Target, large ribosomal subunit protein uL30: MSAKKSASKATVTVQQIGSPLRREPSQRQTLIGLGLNKMRRTKTLEDTPAVRGMINKVAHLVRVVDEA

Starting nanobody, numbered sequentially along the chain: QVQLVQSGGGLVQAGGSLRLSCAASVRISSLFNMGWYRQAPGKQRELVADILKFGTTFYADSGKGRFTISRDNAKNTVYLQMNRLKPEDTAVYYCHAVQIGESITRAWGQGTQVTVSS

Structure prediction before any mutation:
Amino acid sequence: MSAKKSASKATVTVQQIGSPLRREPSQRQTLIGLGLNKMRRTKTLEDTPAVRGMINKVAHLVRVVDEA
Amino acid sequence: QVQLVQSGGGLVQAGGSLRLSCAASVRISSLFNMGWYRQAPGKQRELVADILKFGTTFYADSGKGRFTISRDNAKNTVYLQMNRLKPEDTAVYYCHAVQIGESITRAWGQGTQVTVSS
């Protein structure tokens, strides 16, 4: 049994704090792609350029959560 | 690197008000979110309030209705107005900022003590 873990995988945790209602449909689709489908839902994601792009697209609906 | 410098804490009697300030070394309009956390002795750090790049605000339940987060882009500063303070609000308050660029980076202020006496 190996005790090693992936030590270099960068992650980001986001929380939905705004509603996609009355917004462009692409914003709802981006939230779904981030795994966010309910207010206050949190999701931990790999920190990749694609994930950062999705987060920026819905920057008015999500916050980055402190994980310290 | 984003640096955050805090001011405005101190000692106040219950029912009083304080305004905390947090000045950033970069334009705050370029930051993804800024906010405030607090930590009381023997407790975990907890969210107080967050303000997003485009002005959306989010408040933890502990300060709802009493605390207001705001920002002034011209002064490059985020504020936390705390009204009707209670002894339970006694903590070290930390400013927090997130920048999203080629990576996600986080910055913390140095902390400011808020003490609410009865």

All structures and binding outcomes here are computed, and none has been tested by experiment.

## Variant 1: L52S/F54W/F58L

Predicted binding is reduced by L52S/F54W/F58L, all in CDR2. In the starting design, Leu52 lies against target Ile17, His60, Val62 and Arg63, Phe54 against target His60, and Phe58 against target Ile17 and Arg40. The variant cannot be placed reliably on the target. Lost hydrophobic packing is a plausible cause, but no single substitution can be blamed.

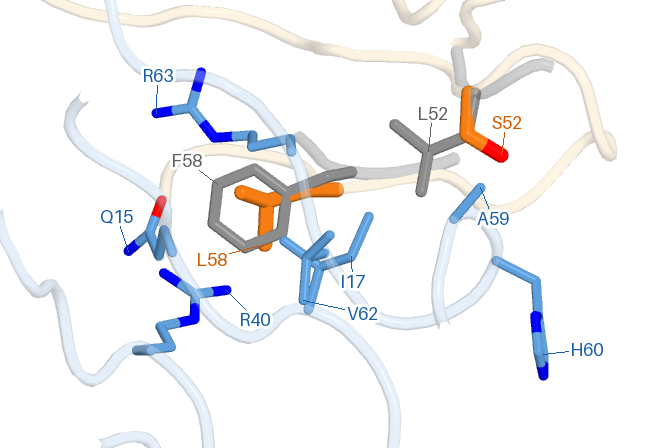
L52S and F58L near target Ile17, Arg40, His60 and Arg63, with old side chains gray, new ones orange and target residues blue. Each close-up shows one of several predicted models, with close polar atoms joined by dashes; the description keeps to bonds found in a majority of the models.

## Variant 2: F32I

F32I, in CDR1, leaves predicted affinity about the same. Isoleucine keeps the phenylalanine's contacts with target Ile55, Ala59 and Val64 but loses Val62 and Arg63. Binder Asn33 now meets target Arg63 and binder Ile100 meets target Ile55, perhaps compensating.

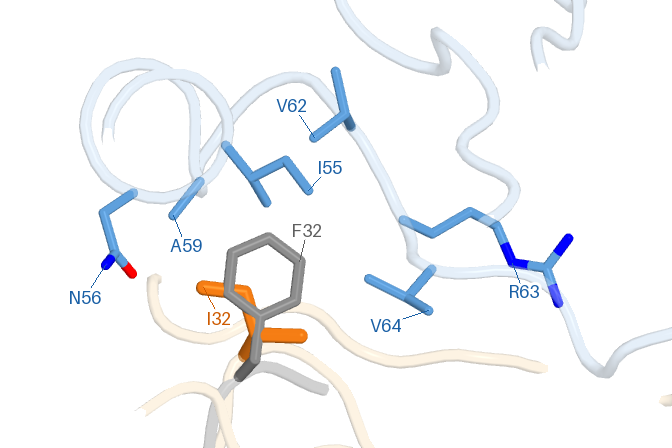
F32I beside target Ile55, Ala59 and Val64.

## Variant 3: F32Y

With F32Y, predicted affinity increases, and this becomes the baseline. Tyrosine keeps the ring's packing and adds hydrogen bonds to the target backbone at Ile55 and Val62. Its hydroxyl probably suits a hydrophobic patch edged by available backbone groups. New contacts elsewhere, including a salt bridge from binder Arg106 to target Glu67, may contribute.

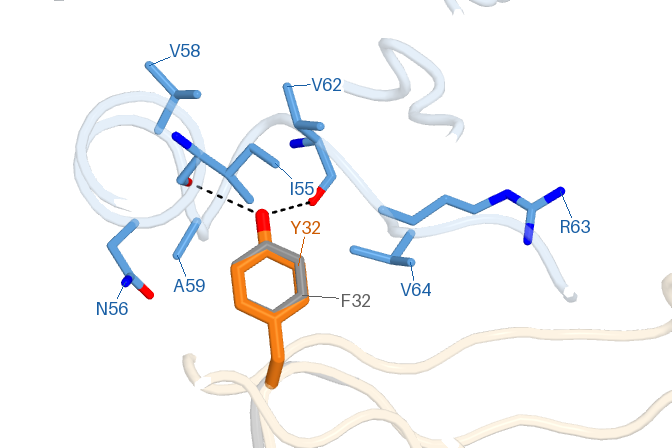
F32Y beside target Ile55, Ala59, Val62 and Val64.

## Variant 4: L52F

L52F makes the nanobody far less likely to bind, by the model. The baseline's CDR2 leucine sits against target Ile17, His60 and Arg63, whereas phenylalanine yields no dependable binding arrangement. Both are hydrophobic, so the larger, rigid ring may simply fit poorly.

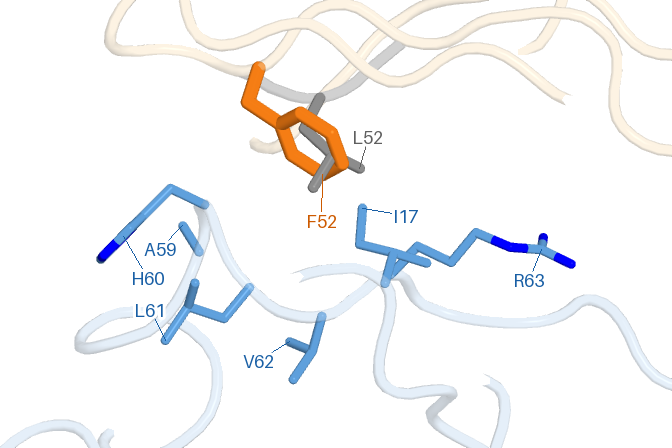
L52F near target Ile17, His60 and Arg63.

## Variant 5: Y59L

Predicted binding is essentially unchanged by Y59L. This CDR2 tyrosine only grazes target Arg40, and leucine makes no lasting contact, suggesting that the position contributes little.

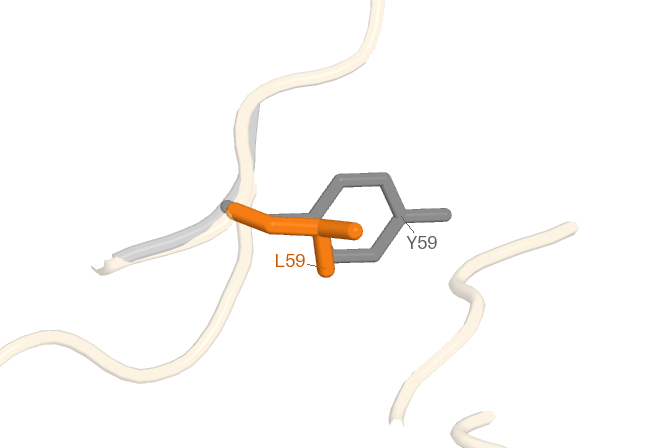
Y59L, with no target residue near enough to be drawn.

## Variant 6: N33Q

N33Q improves predicted binding and is carried forward. Like asparagine, this CDR1 glutamine hydrogen-bonds to the backbone of target Val64, but it also packs against target Arg63 and Val64. The extra methylene seems to add contact while preserving the polar link. Binder Phe58 gains contact with target Arg63, while binder Tyr32 loses that contact and its bond to target Ile55.

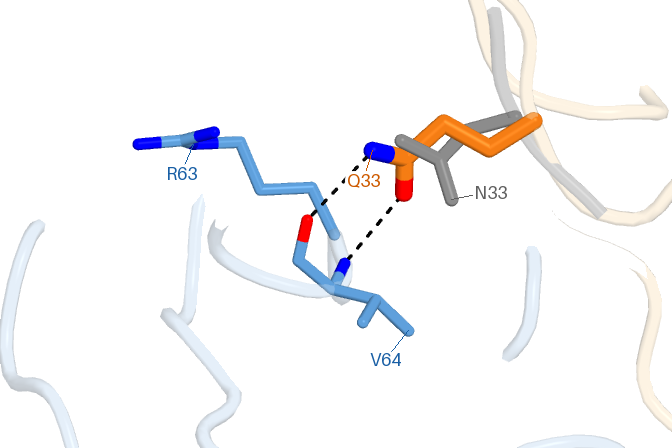
N33Q beside target Arg63 and Val64.

## Variant 7: S103R

S103R, in CDR3, has little effect on predicted affinity. Serine and arginine both merely brush target Asp47 and Arg52, so the added charge finds no firm partner. A salt bridge from binder Arg106 to target Glu67 appears without evident benefit.

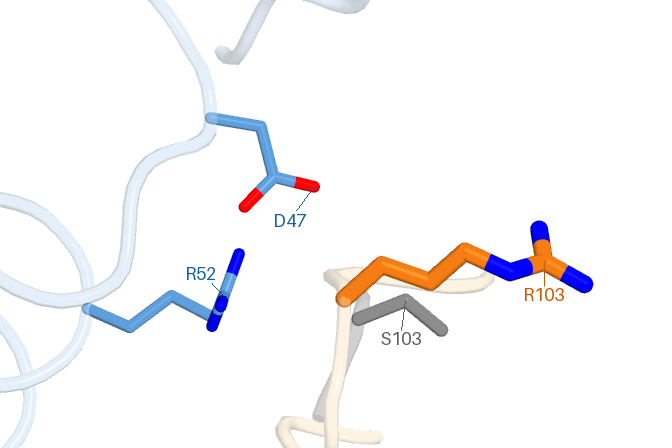
S103R near target Asp47 and Arg52.

## Variant 8: S103H

With S103H, predicted binding holds steady. Histidine skims target Arg52 and loses serine's faint contact with target Asp47, consistent with a tolerant position at the rim.

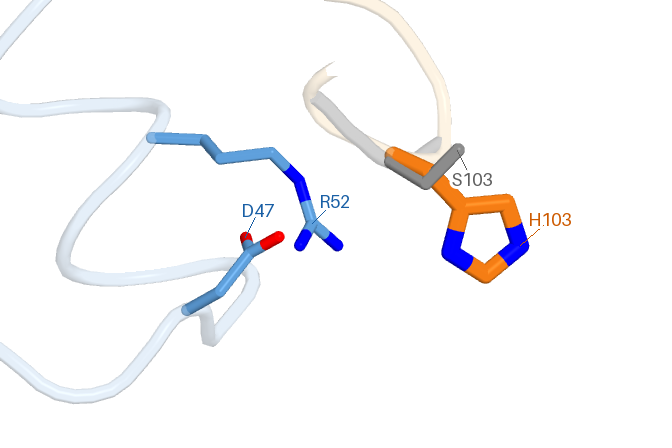
S103H near target Asp47 and Arg52.

## Variant 9: Y32F/K53R/F58V

Predicted affinity decreases with Y32F/K53R/F58V. Phe32 lacks tyrosine's hydrogen bond to target Val62, and the smaller Val58 no longer reaches target Arg40. In CDR2, Arg53 just touches target Asn56, where lysine had no stable partner, and binder Asp50, Leu52 and Thr56 each lose some packing. Undoing F32Y plausibly contributes, though its share cannot be separated.

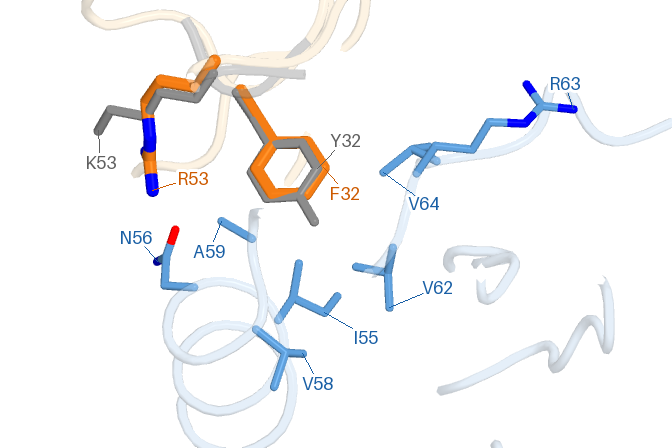
Y32F and K53R near target Ile55, Asn56 and Val62.

## Variant 10: E102I

E102I leaves the nanobody about as likely to bind, by the model. This CDR3 residue hydrogen-bonds to target Arg52 through its own backbone, which isoleucine does just as glutamate did.

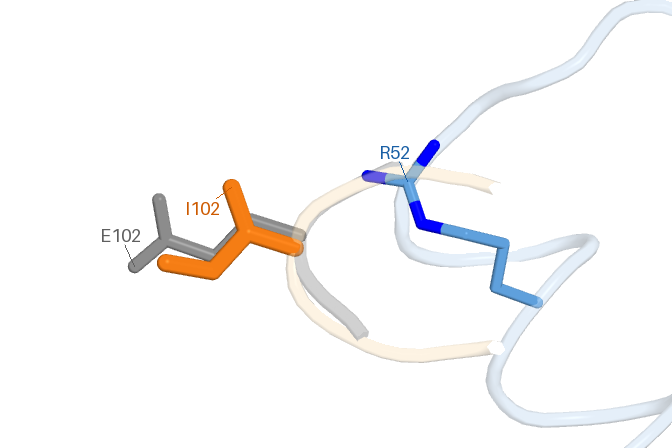
E102I beside target Arg52.

## Variant 11: Y32D/I100L/R106K

Predicted binding stays level with Y32D/I100L/R106K. Asp32 gives up tyrosine's packing and hydrogen bond, keeping only slight contact with target Ala59. In CDR3, Leu100 retains target Ile55 and trades Arg52 for Ala59, while Lys106 is peripheral, as arginine was. Binder Thr56 and Gly101 also lose hydrogen bonds. The contacts do not explain why these losses cost so little.

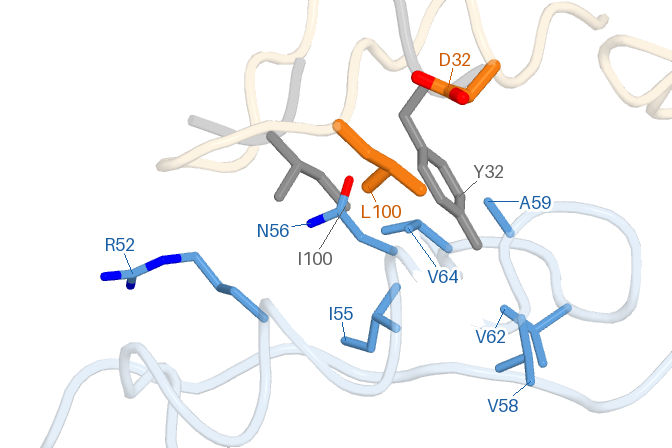
Y32D and I100L near target Arg52, Ile55 and Ala59.

## Variant 12: R106S

Predicted affinity increases with R106S, which joins the baseline. Arginine made only glancing contact with target Val12, Val64, Val65 and Glu67. Serine hydrogen-bonds to target Asp66, as binder His96 now does too. A short polar side chain may fit this acidic stretch more closely, even though framework Arg45 loses its salt bridge to target Asp66.

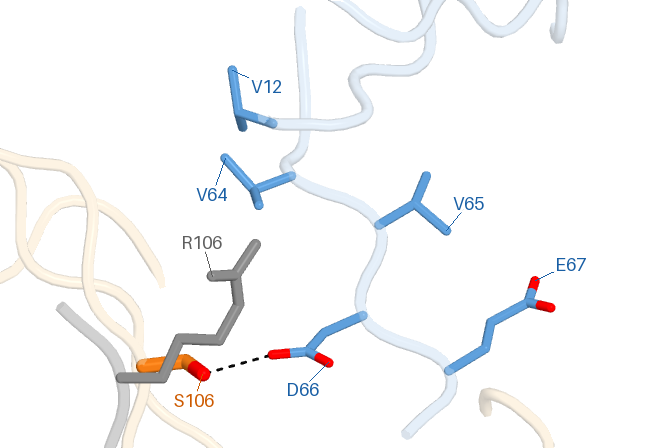
R106S near target Val65, Asp66 and Glu67.

## Variant 13: F58Y

F58Y makes no clear difference to predicted binding. The ring still rests on target Ile17 and Arg63 but loses Arg40, and the added hydroxyl gains no hydrogen bond to the target.

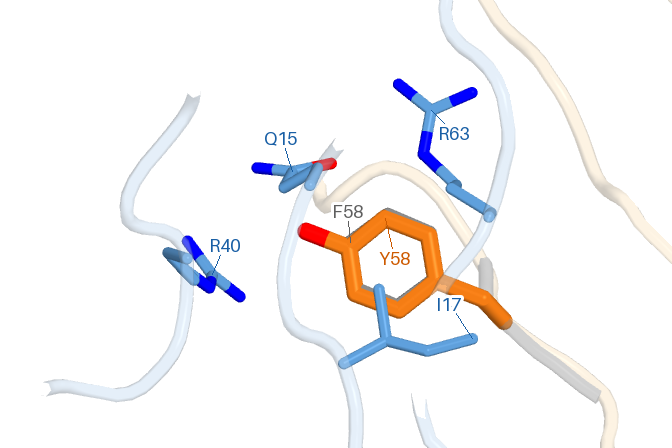
F58Y near target Ile17, Arg40 and Arg63.

## Variant 14: H96R

With H96R, in CDR3, predicted affinity is much as before. Arginine still packs against target Asp66 but exchanges histidine's hydrogen bond there for bonds to the backbone of target Val64 and Val65. Binder Arg45 regains its salt bridge, while binder Tyr37 and Ser106 lose hydrogen bonds to target Asp66. Gains and losses appear to cancel.

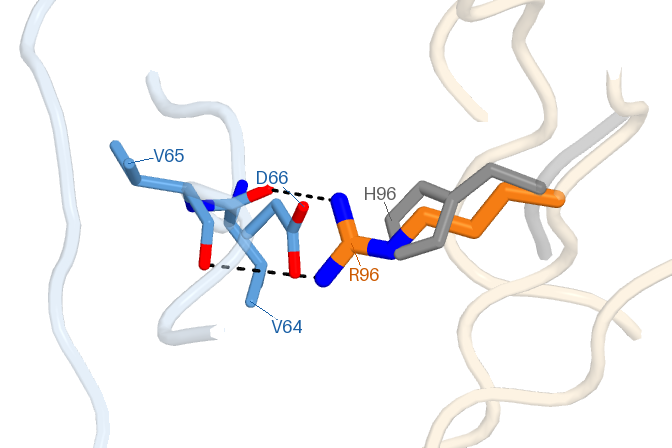
H96R beside target Val64, Val65 and Asp66.

## Variant 15: Y32R

Y32R reduces predicted binding. Arginine hydrogen-bonds to the target backbone at Ala59 and Val62 but loses tyrosine's packing on Ile55 and Val64. Since the Asp32 variant also lost that packing without penalty, positive charge on a surface bearing target Arg52 and Arg63 may be part of the cause.

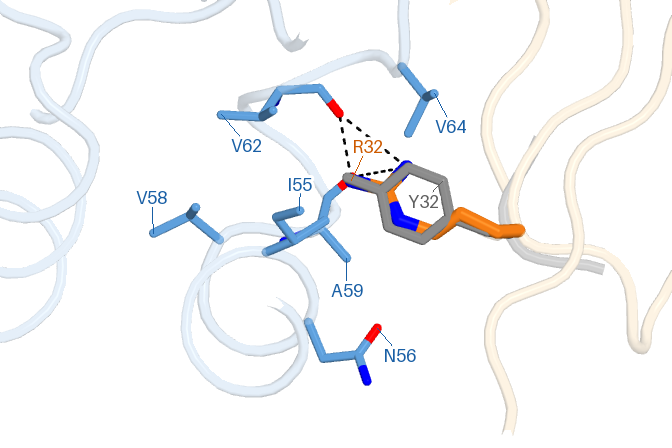
Y32R near target Ile55, Ala59, Val62 and Val64.

## Variant 16: H96R/S103R/I104V

H96R/S103R/I104V, all in CDR3, makes binding more likely, by the model, and is kept. Arg96 swaps histidine's contacts with target Asp66 for backbone bonds to Val64 and Val65 and a salt bridge to Glu67, despite lying near the like-charged target Arg63. Arg103 stays marginal. Val104 preserves isoleucine's packing on target Val12, Asp47 and Arg52 and its backbone bond to Asp47, and adds contact with Val64. Binder Tyr37 and Ser106 lose their bonds to target Asp66. Both arginine substitutions were neutral singly and I104V is untested alone, so the gain may come from valine or from the combination.

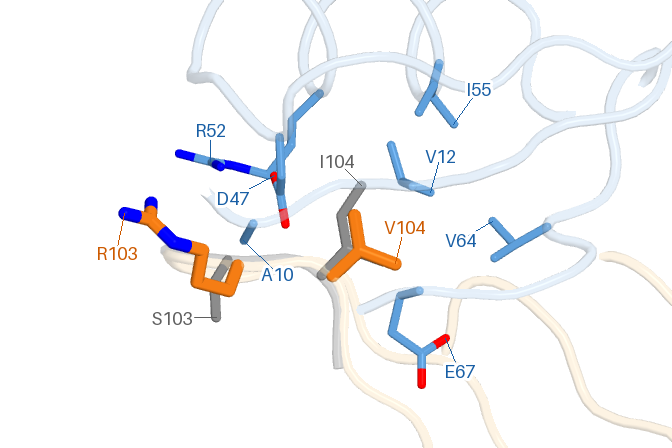
S103R and I104V near target Val12, Asp47, Arg52 and Val64.

## The resulting design

The best design carries F32Y/N33Q/H96R/S103R/I104V/R106S. Its predicted binding is greatly improved over the start, and its interface is modelled with confidence.

Final sequence: QVQLVQSGGGLVQAGGSLRLSCAASVRISSLYQMGWYRQAPGKQRELVADILKFGTTFYADSGKGRFTISRDNAKNTVYLQMNRLKPEDTAVYYCRAVQIGERVTSAWGQGTQVTVSS

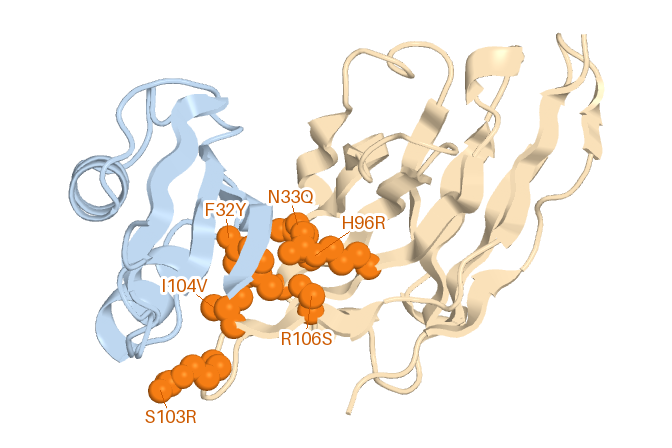
The final complex, with the target pale blue, the binder pale orange and side chains that differ from the start as orange spheres.

## What the predictions favor

The predictions favor hydrophobic packing combined with hydrogen bonds to the target backbone from Val62 to Val65. In CDR1, that means tyrosine at position 32, covering target Ile55, Ala59 and Val64, and glutamine at 33, reaching target Arg63 and Val64.

In CDR2, they favor keeping Leu52 and an aromatic ring at 58 against target Ile17 and Arg63. Binder Asp50 and Asp61 pair with target Arg63 and Arg40, respectively, though neither was varied.

In CDR3, they favor aliphatic side chains at 100 and 104 around target Arg52, which the backbone of binder residues 101 and 102 also holds. Near the target's acidic Asp66 and Glu67, they prefer a small polar residue at 106, where serine finally bonds to Glu67. Arg96 helps, if at all, only in combination.

Binder positions 59, 102 and 103 tolerate the substitutions tried. The model disfavors arginine at 32, both combinations that shrink Phe58 and, most strongly, phenylalanine at 52.